Binder edits at a charged and hydrophobic site on CpdA

The site on the 3',5'-cyclic adenosine monophosphate phosphodiesterase CpdA from Thermaceae mixes arginines, histidines and glutamates with exposed leucine, valine and aromatic side chains. A binder must cover the greasy patches without burying charged groups that lack partners. The design here was a 66-residue minibinder that met the target through its third strand, nearby loops and a helix. All structures, and every gain, loss or lack of change described below, were estimated by computation rather than measured.

Target sequence: MRIAVFSDIHGNLAALEAVLADLEDIRPDIVVVNGDLINRGPQNQEVIERLWEMPYRFTLGNHDDLVVKWRSQHESLKSLFDDPFFGATGWSAARLDKPHLDWLAALPHEVHLEALALRITHGSPRHYREGYDERLSEEALEQIIGAYPARYLVGSHTHRPYTRQHNGTMVWNTGAVGAPFNGDVRAQYLVLEVSDETLVPHFRQVEYDLEATLKAFRDSGMLEEGGLSAEIFYYETQNARSMLVPFWLWTQAQKRPLDKASWEAFRKADPERFVRSG

Starting binder: MDIKVEILEIELDEEDEVYRVRFRFEEDGKSFIRTMYFDAEDYVGMDREEVKEEIEEEVKEAYDFR

Modelled complex:
Amino acid sequence: MRIAVFSDIHGNLAALEAVLADLEDIRPDIVVVNGDLINRGPQNQEVIERLWEMPYRFTLGNHDDLVVKWRSQHESLKSLFDDPFFGATGWSAARLDKPHLDWLAALPHEVHLEALALRITHGSPRHYREGYDERLSEEALEQIIGAYPARYLVGSHTHRPYTRQHNGTMVWNTGAVGAPFNGDVRAQYLVLEVSDETLVPHFRQVEYDLEATLKAFRDSGMLEEGGLSAEIFYYETQNARSMLVPFWLWTQAQKRPLDKASWEAFRKADPERFVRSG
Amino acid sequence: MDIKVEILEIELDEEDEVYRVRFRFEEDGKSFIRTMYFDAEDYVGMDREEVKEEIEEEVKEAYDFR
């Protein structure tokens, strides 16, 4: 039995199609789409439409929920509607149809395969904004396992593949299909193989037509209408590197505003971040 | 069930790009100290009070699923 888990597509249709083509060779028995189907990228409706009638399981990611709440003018987002770092989110929300938003809003937080002692959540079982990677302390992981017993914990959200063992529990992070942050532009996902009553992880990296994705950013209107955050997401996708938080911290250190002039200065100050390896 | 959450400390770790959150929660008359980690990306552009309010709600949500 094989279980495919992929996540963080973020409106990157070309990356999604490459993963789906890779699955034709793997022929998984179960497919889990582990949240963040949308936002950060230009082809959100296309990604939903490619997936929502498939015999797959889904979880709700933090960006899926953000866009749904944005479209409904949810009170919890009131301070963010005029925030320049949310222009791309506003663009994304305006371009989704009500049936797609309702479908996203109904997604569960967890896929629990009890027969395998496997819990699959976008972040941690505690919250979709808490991710598994080297930044999570031993103490925090003990608290998660104590509250949510499992032999296998799978998460996503951080856009970085990860493996860790803690007291007989295996913890895996799928990485990202559409927006990797580990310097590798290939679409990244996880296949779990059942062997002798254990799960064996296979981390996959799939080449895709990145230029088609970058063209979609330019041609969809996202770069023109999504403001500074859309431009930042374009460069993150192009280079497979996180740029939003490093830019923000840099503006704090430089005592600069969060604006386009500062972004241009940041790009000149940290040129290596804007060059792909190889 | 009456679960009370009190934020004890919120620290932005700039190197790791996370908010480290220490909090106390009370359940059935017992008090526990826990730590949660949130990616800083979700809070970019918020001031300190906005971050505190958002994190407090998110910690409460995490313990509502117990």
């Amino acid at each position: 039995m094989r279980i495919a888990v992929f996540s963080d597509i973020h409106g990157n249709l070309a990356a999604l199609e490459a993963v789906l083509a890779d699955l034709e060779d793997i022929r998984p028995d179960i497919v889990v789409v582990n949240g963040d189907l949308i936002n950060r990228g230009p082809q959100n409706q296309e990604v939903i439409e490619r997936l929502w009638e498939m015999p797959y399981r889904f979880t709700l990611g933090n960006h899926d929920d953000l866009v749904v709440k944005w479209r409904s003018q949810h009170e919890s987002l009131k301070s963010l509607f005029d925030d320049p770092f949310f222009g791309a989110t506003g663009w994304s929300a305006a371009r989704l149809d009500k049936p797609h938003l309702d479908w996203l809003a109904a997604l569960p937080h967890e896929v629990h395969l009890e027969a395998l002692a496997l819990r699959i959540t976008h972040g941690s079982p505690r919250h979709y904004r808490e991710g598994y990677d080297e930044r999570l302390s031993e103490e925090a992981l003990e608290q998660i396992i104590g509250a949510y017993p499992a032999r296998y914990l799978v998460g996503s959200h951080t856009h970085r593949p990860y493996t860790r063992q803690h007291n007989g529990t295996m913890v895996w992070n799928t990485g990202a299909v559409g927006a990797p942050f580990n310097g590798d532009v290939r679409a990244q996902y996880l296949v779990l193989e059942v062997s002798d009553e254990t799960l064996v992880p296979h981390f996959r990296q799939v080449e895709y037509d990145l230029e088609a994705t970058l063209k979609a950013f330019r041609d969809s209107g996202m770069l023109e209408e999504g403001g500074l955050s859309a431009e930042i997401f374009y460069y993150e996708t192009q280079n497979a590197r996180s740029m939003l938080v490093p830019f923000w911290l840099w503006t704090q250190a430089q005592k600069r505003p969060l604006d386009k002039a500062s972004w241009e200065a940041f790009r000149k100050a940290d040129p290596e971040r804007f060059v792909r390896s190889g | 069930m009456d679960i009370k959450v009190e934020i004890l400390e919120i620290e932005l770790d700039e190197e790791d790009e996370v908010y480290r959150v220490r909090f106390r929660f009370e359940e059935d008359g017992k008090s526990f100290i826990r730590t949660m980690y949130f990616d800083a990306e979700d809070y970019v552009g918020m001031d300190r009070e906005e971050v505190k309010e958002e994190i407090e709600e998110e910690v409460k949500e995490a313990y509502d699923f117990r």

Each trial edited the reference, meaning the best binder so far, and was compared with it.

1. D16K and F65R were applied to the starting design. Loop residue D16 lay against target R135 and hydrogen-bonded to it through the backbone, while F65, on the helix, only grazed target H109 and Y148. Predicted binding was much stronger, and this became the reference. K16 kept the same contacts and R65 settled against target H109. Elsewhere, binder T35 gained a hydrogen bond to target E139, and binder M46 left target L80. Arginine may suit this polar edge better than phenylalanine, but neither edit was tested alone.

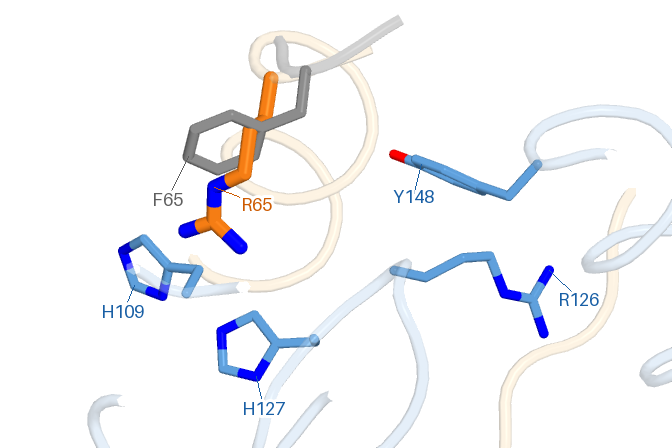
F65R, with the old side chain in gray, the new one in orange, and target H109, R126, H127 and Y148 in blue. The close-ups each come from a single predicted structure, whose polar contacts are dashed; the text goes by what most predictions agree on, which may be fewer bonds.

2. T35V changed a third-strand residue that made backbone hydrogen bonds to target R126 and Q143, plus the hydrogen bond to E139. The edit was expected to enhance affinity and was carried forward. Valine preserved the backbone bonds and traded the E139 bond for packing against target E139 and A140. A methyl in place of the hydroxyl probably cost less to bury, while retaining the branched shape that favors a strand.

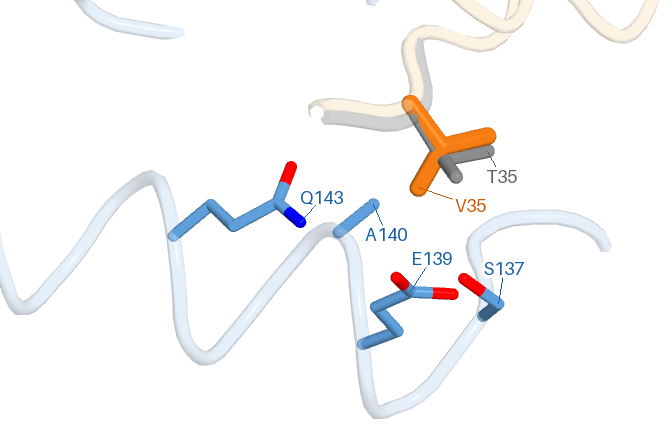
T35V beside target S137, E139, A140 and Q143.

3. E17D, V35R, E61L and R65L came together. In the second strand, E17 had a backbone hydrogen bond to target R135 and rested on V245 and P246. V35 held the contacts just described. On the helix, E61 hydrogen-bonded to target H127, and R65 touched target H109 and bonded to the R126 backbone. The variant came out far behind in the prediction and was dropped. No reliable pose emerged, so new contacts could not be read. A long, charged residue at 35 and the loss of polar helix groups were both plausible causes.

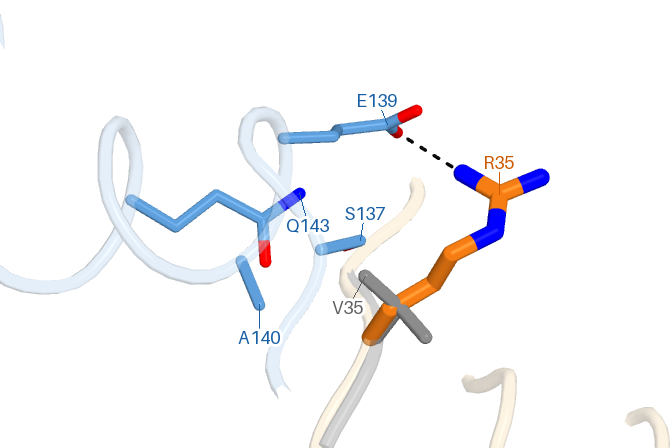
V35R with target S137, E139, A140 and Q143.

4. V18E and D42Q altered a strand residue lying against target R135 and a loop residue that hydrogen-bonded to target N62 and packed against R129. The pair was predicted to impair binding, so the reference stood. E18 sat near the like charge of target D133, and Q42 stayed against R129 but lost the N62 bond. Binder residues 16 and 17 also lost their backbone bonds to R135. New salt bridges, from binder D13 to target R135 and binder K16 to target E134, apparently did not compensate.

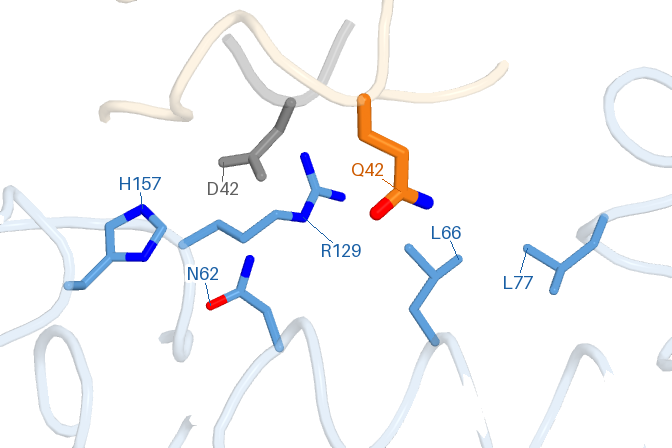
D42Q among target N62, L66, L77, R129 and H157.

5. R34G and R66K replaced a third-strand arginine resting on target Q143 and the terminal arginine, which brushed target Y148. Predicted binding was essentially unchanged, and neither edit was kept. G34 scarcely reached Q143 and K66 had no stable partner, while binder I33 gained a backbone hydrogen bond to Q143. The main chain may have mattered more here than the side chain at 34.

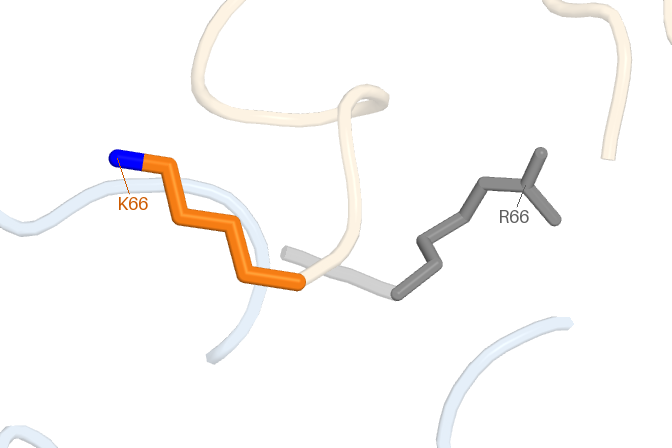
R66K, with the old binder laid onto the new pose and no target residue close enough to draw.

6. E50Q removed the charge from a helix residue in faint contact with target S79. The prediction came out level, leaving the reference in place. Q50 was just as peripheral, which probably explained why the charge made little difference.

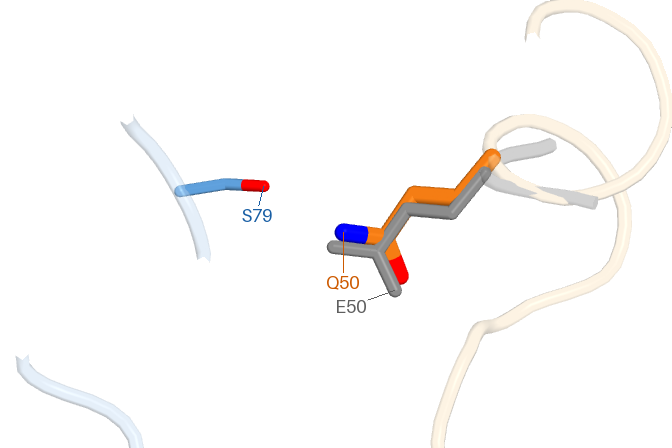
E50Q near target S79.

7. R66H changed the terminal residue that skimmed target Y148. Expected affinity stayed about the same, and the edit was set aside. Like lysine before it, histidine found no lasting contact, suggesting that this position contributed little.

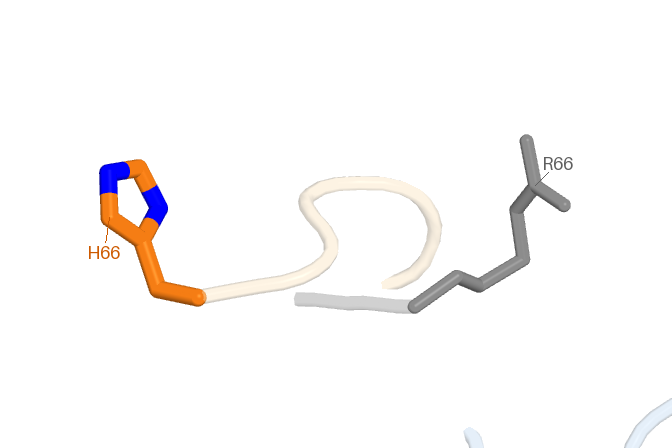
R66H, with the old binder superposed on the new pose and no target residue near enough to show.

8. L12F, E17V, F38W and A40I were combined. L12, in the first strand, packed against target W248, and E17 lay on target V245 and P246. F38, in the third strand, rested on target H127 and R129, and loop residue A40 touched target V245. Predicted binding was far weaker, and the set was discarded. F12 and V17 both shifted onto target L249, W38 kept the old partners, and I40 reached W248 as well as V245. Binder E14 lost L249, and binder E54 lost its salt bridge to target R129. Extra bulk may have disturbed the fit, though no single edit could be blamed.

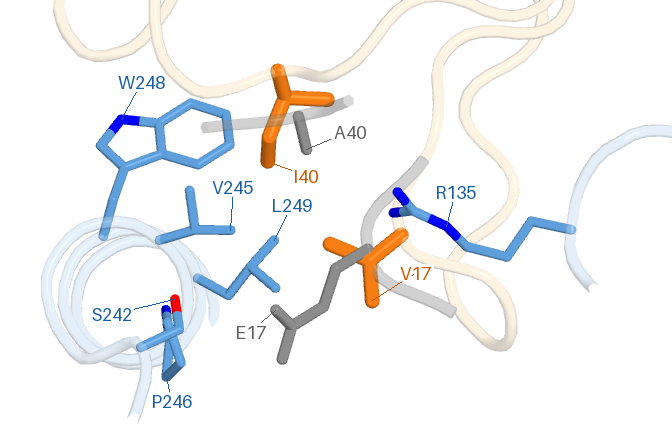
E17V and A40I with target R135, V245, P246, W248 and L249.

9. I33L and R65H involved a strand residue just reaching target Q143 and the arginine that contacted target H109 and the R126 backbone. The pair had no clear effect on predicted binding and was not retained. L33 remained marginal, and H65 gave up both contacts, only brushing target Y148. The arginine's contacts therefore seemed dispensable, a reason not to credit them with the outcome of trial 1.

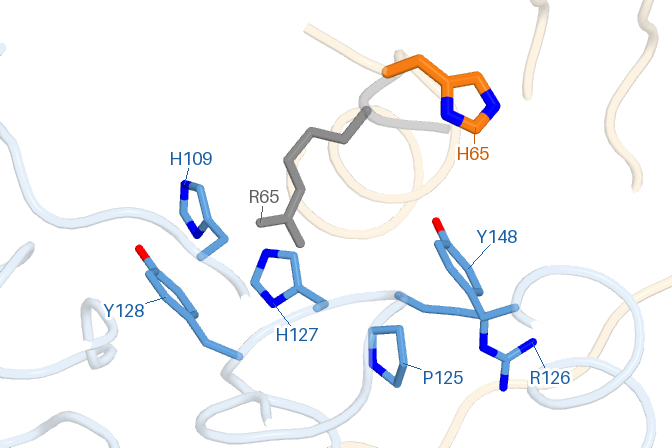
R65H near target H109, R126, H127 and Y148.

10. R34K, E41D, V51I and E54F were introduced together. R34 rested on target Q143. Loop residue E41 formed a salt bridge with target R40, sat near the like-charged E236, and packed against L244 and V245. On the helix, V51 had no stable target contact, and E54 paired with target R129. The combination came out ahead in the prediction and became the reference. K34 and I51 behaved like their predecessors. D41 kept both charged neighbors but withdrew from L244 and V245. F54 exchanged the salt bridge for packing against target L77 and L80, and binder E50 moved against target S79. Covering the two leucines was a plausible source of the gain, especially as binder D42 and E58 still paired with R129, but F54 was never isolated.

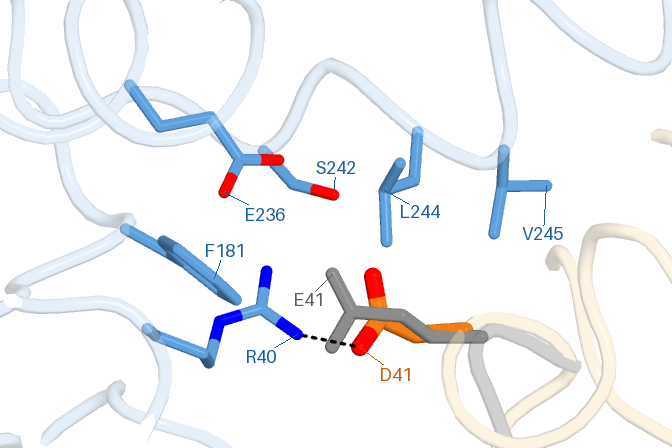
E41D with target R40, E236, L244 and V245.

11. L12A, A40V, Y43L and Y63L were tried next. L12 and A40 packed against target W248 and V245 respectively, loop residue Y43 grazed target R129, and helix residue Y63 hydrogen-bonded to target R126. The set was expected to reduce affinity greatly and was dropped. A12 and L63 had no steady contact, V40 moved to W248, and L43 barely reached target F86 and R129. Binder D42 also lost a hydrogen bond to target H157. Lost packing and hydrogen bonds probably both contributed.

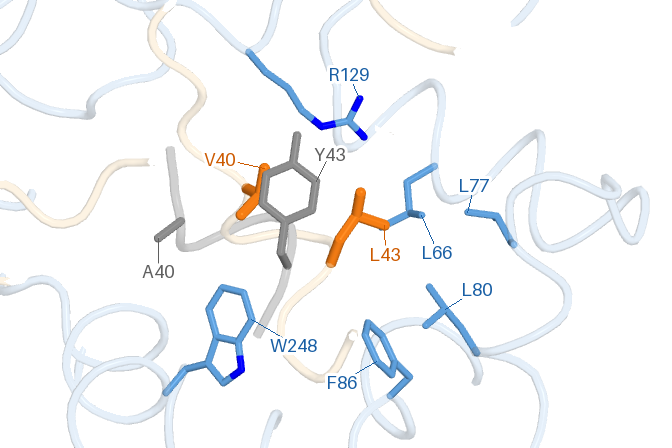
A40V and Y43L with target L77, L80, F86, R129 and W248, the old binder laid onto the new pose.

12. Y37D and E58D changed a third-strand tyrosine, which covered target L136, S137 and A140 and hydrogen-bonded to S137, and a helix glutamate, which touched target H127 and paired with R129. Predicted binding held about steady, so the reference remained. D58 kept both contacts. D37 lost A140 but still touched L136, bonded to both the side chain and backbone of S137, and made a backbone bond to target E130. New polar contacts may have offset the missing ring.

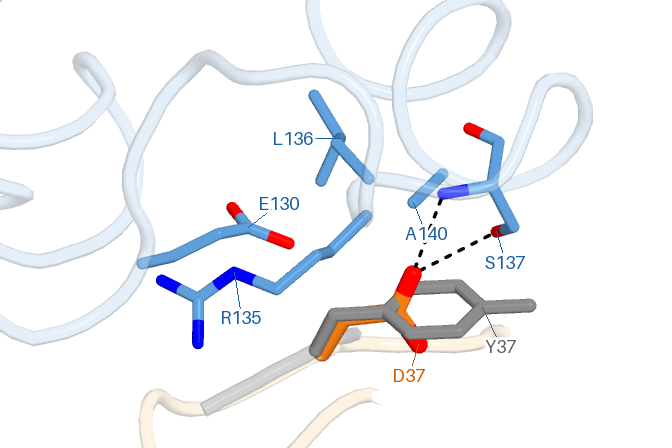
Y37D beside target E130, R135, L136, S137 and A140.

13. E50Q was tested on the newer reference, where E50 packed against and hydrogen-bonded to target S79. The prediction again showed no real change, and the edit was not kept. Q50 preserved both contacts and added a bond to the S79 backbone. Serine can bond to either an acid or an amide, which may explain the tie.

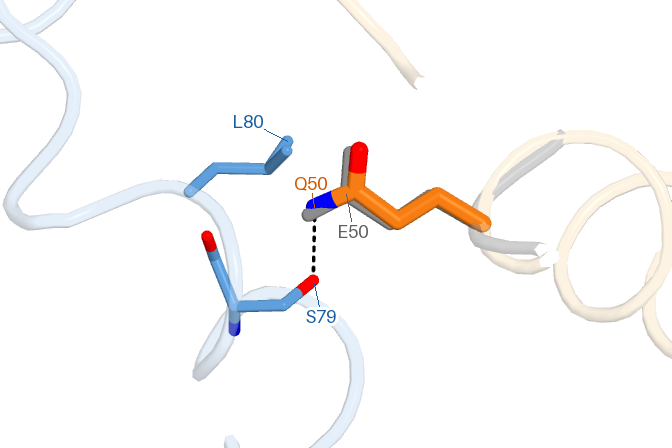
E50Q with target S79 and L80.

14. K16V, M36F, V44I and E58Y were applied together. K16 lay against target R135, and strand residue M36 against target R126 and E130. Loop residue V44 nestled among target F85, L244, V245 and W248, while E58 contacted target H127 and R129. The edits were predicted to impair binding severely and were discarded. The complex had no dependable pose, leaving the cause unresolved. Crowding at 36 or 44 and loss of the acid at 58 were possibilities.

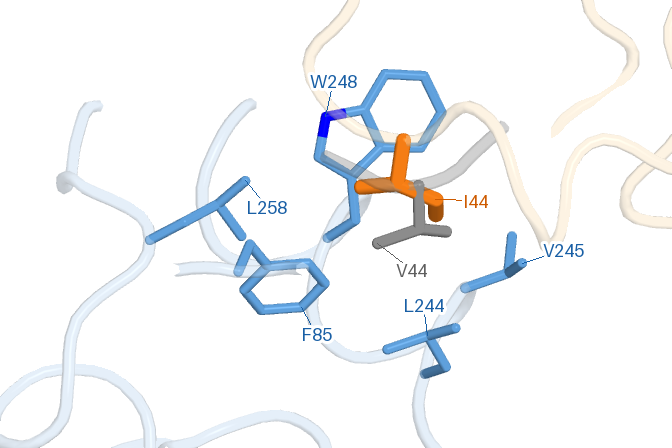
V44I among target F85, L244, V245, W248 and L258.

The best design overall came from trial 10 and carried D16K, R34K, T35V, E41D, V51I, E54F and F65R. Its interface was modelled with confidence, and its predicted binding was much stronger than that of the starting design.

Final binder: MDIKVEILEIELDEEKEVYRVRFRFEEDGKSFIKVMYFDADDYVGMDREEIKEFIEEEVKEAYDRR

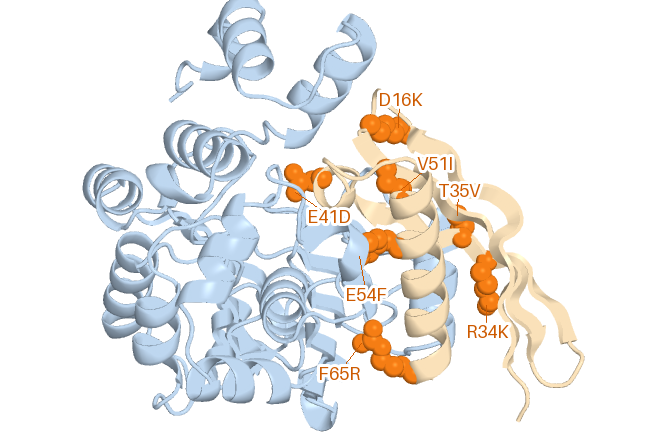
The whole final complex, with the target in pale blue, the binder in pale orange and side chains that differ from the start as orange spheres.

The predictions favored a binder whose backbone hydrogen-bonded to target R126 and Q143 from the third strand, and to target R135 from positions 16 and 17. The clearest side-chain preference was valine over threonine at binder 35, against target E139 and A140. The best design also covered the hydrophobic patches, with binder L12, A40 and V44 around target V245 and W248, and binder F54 on target L77 and L80. Acids at binder 39, 41, 42 and 58 met target R135, R40 and R129, while binder E61 and Y63 hydrogen-bonded to target H127 and R126. Binder positions 33, 34, 37, 50, 65 and 66 tolerated the alternatives noted in the level trials.

The changes to avoid were inferred only from combined edits. The predictions disfavored sets that enlarged binder 40 or 44, replaced L12 or E17, put arginine at 35, removed the acid at 42 or 58, stripped the polar group from 61 or 63, or placed an acid at 18 beside target D133.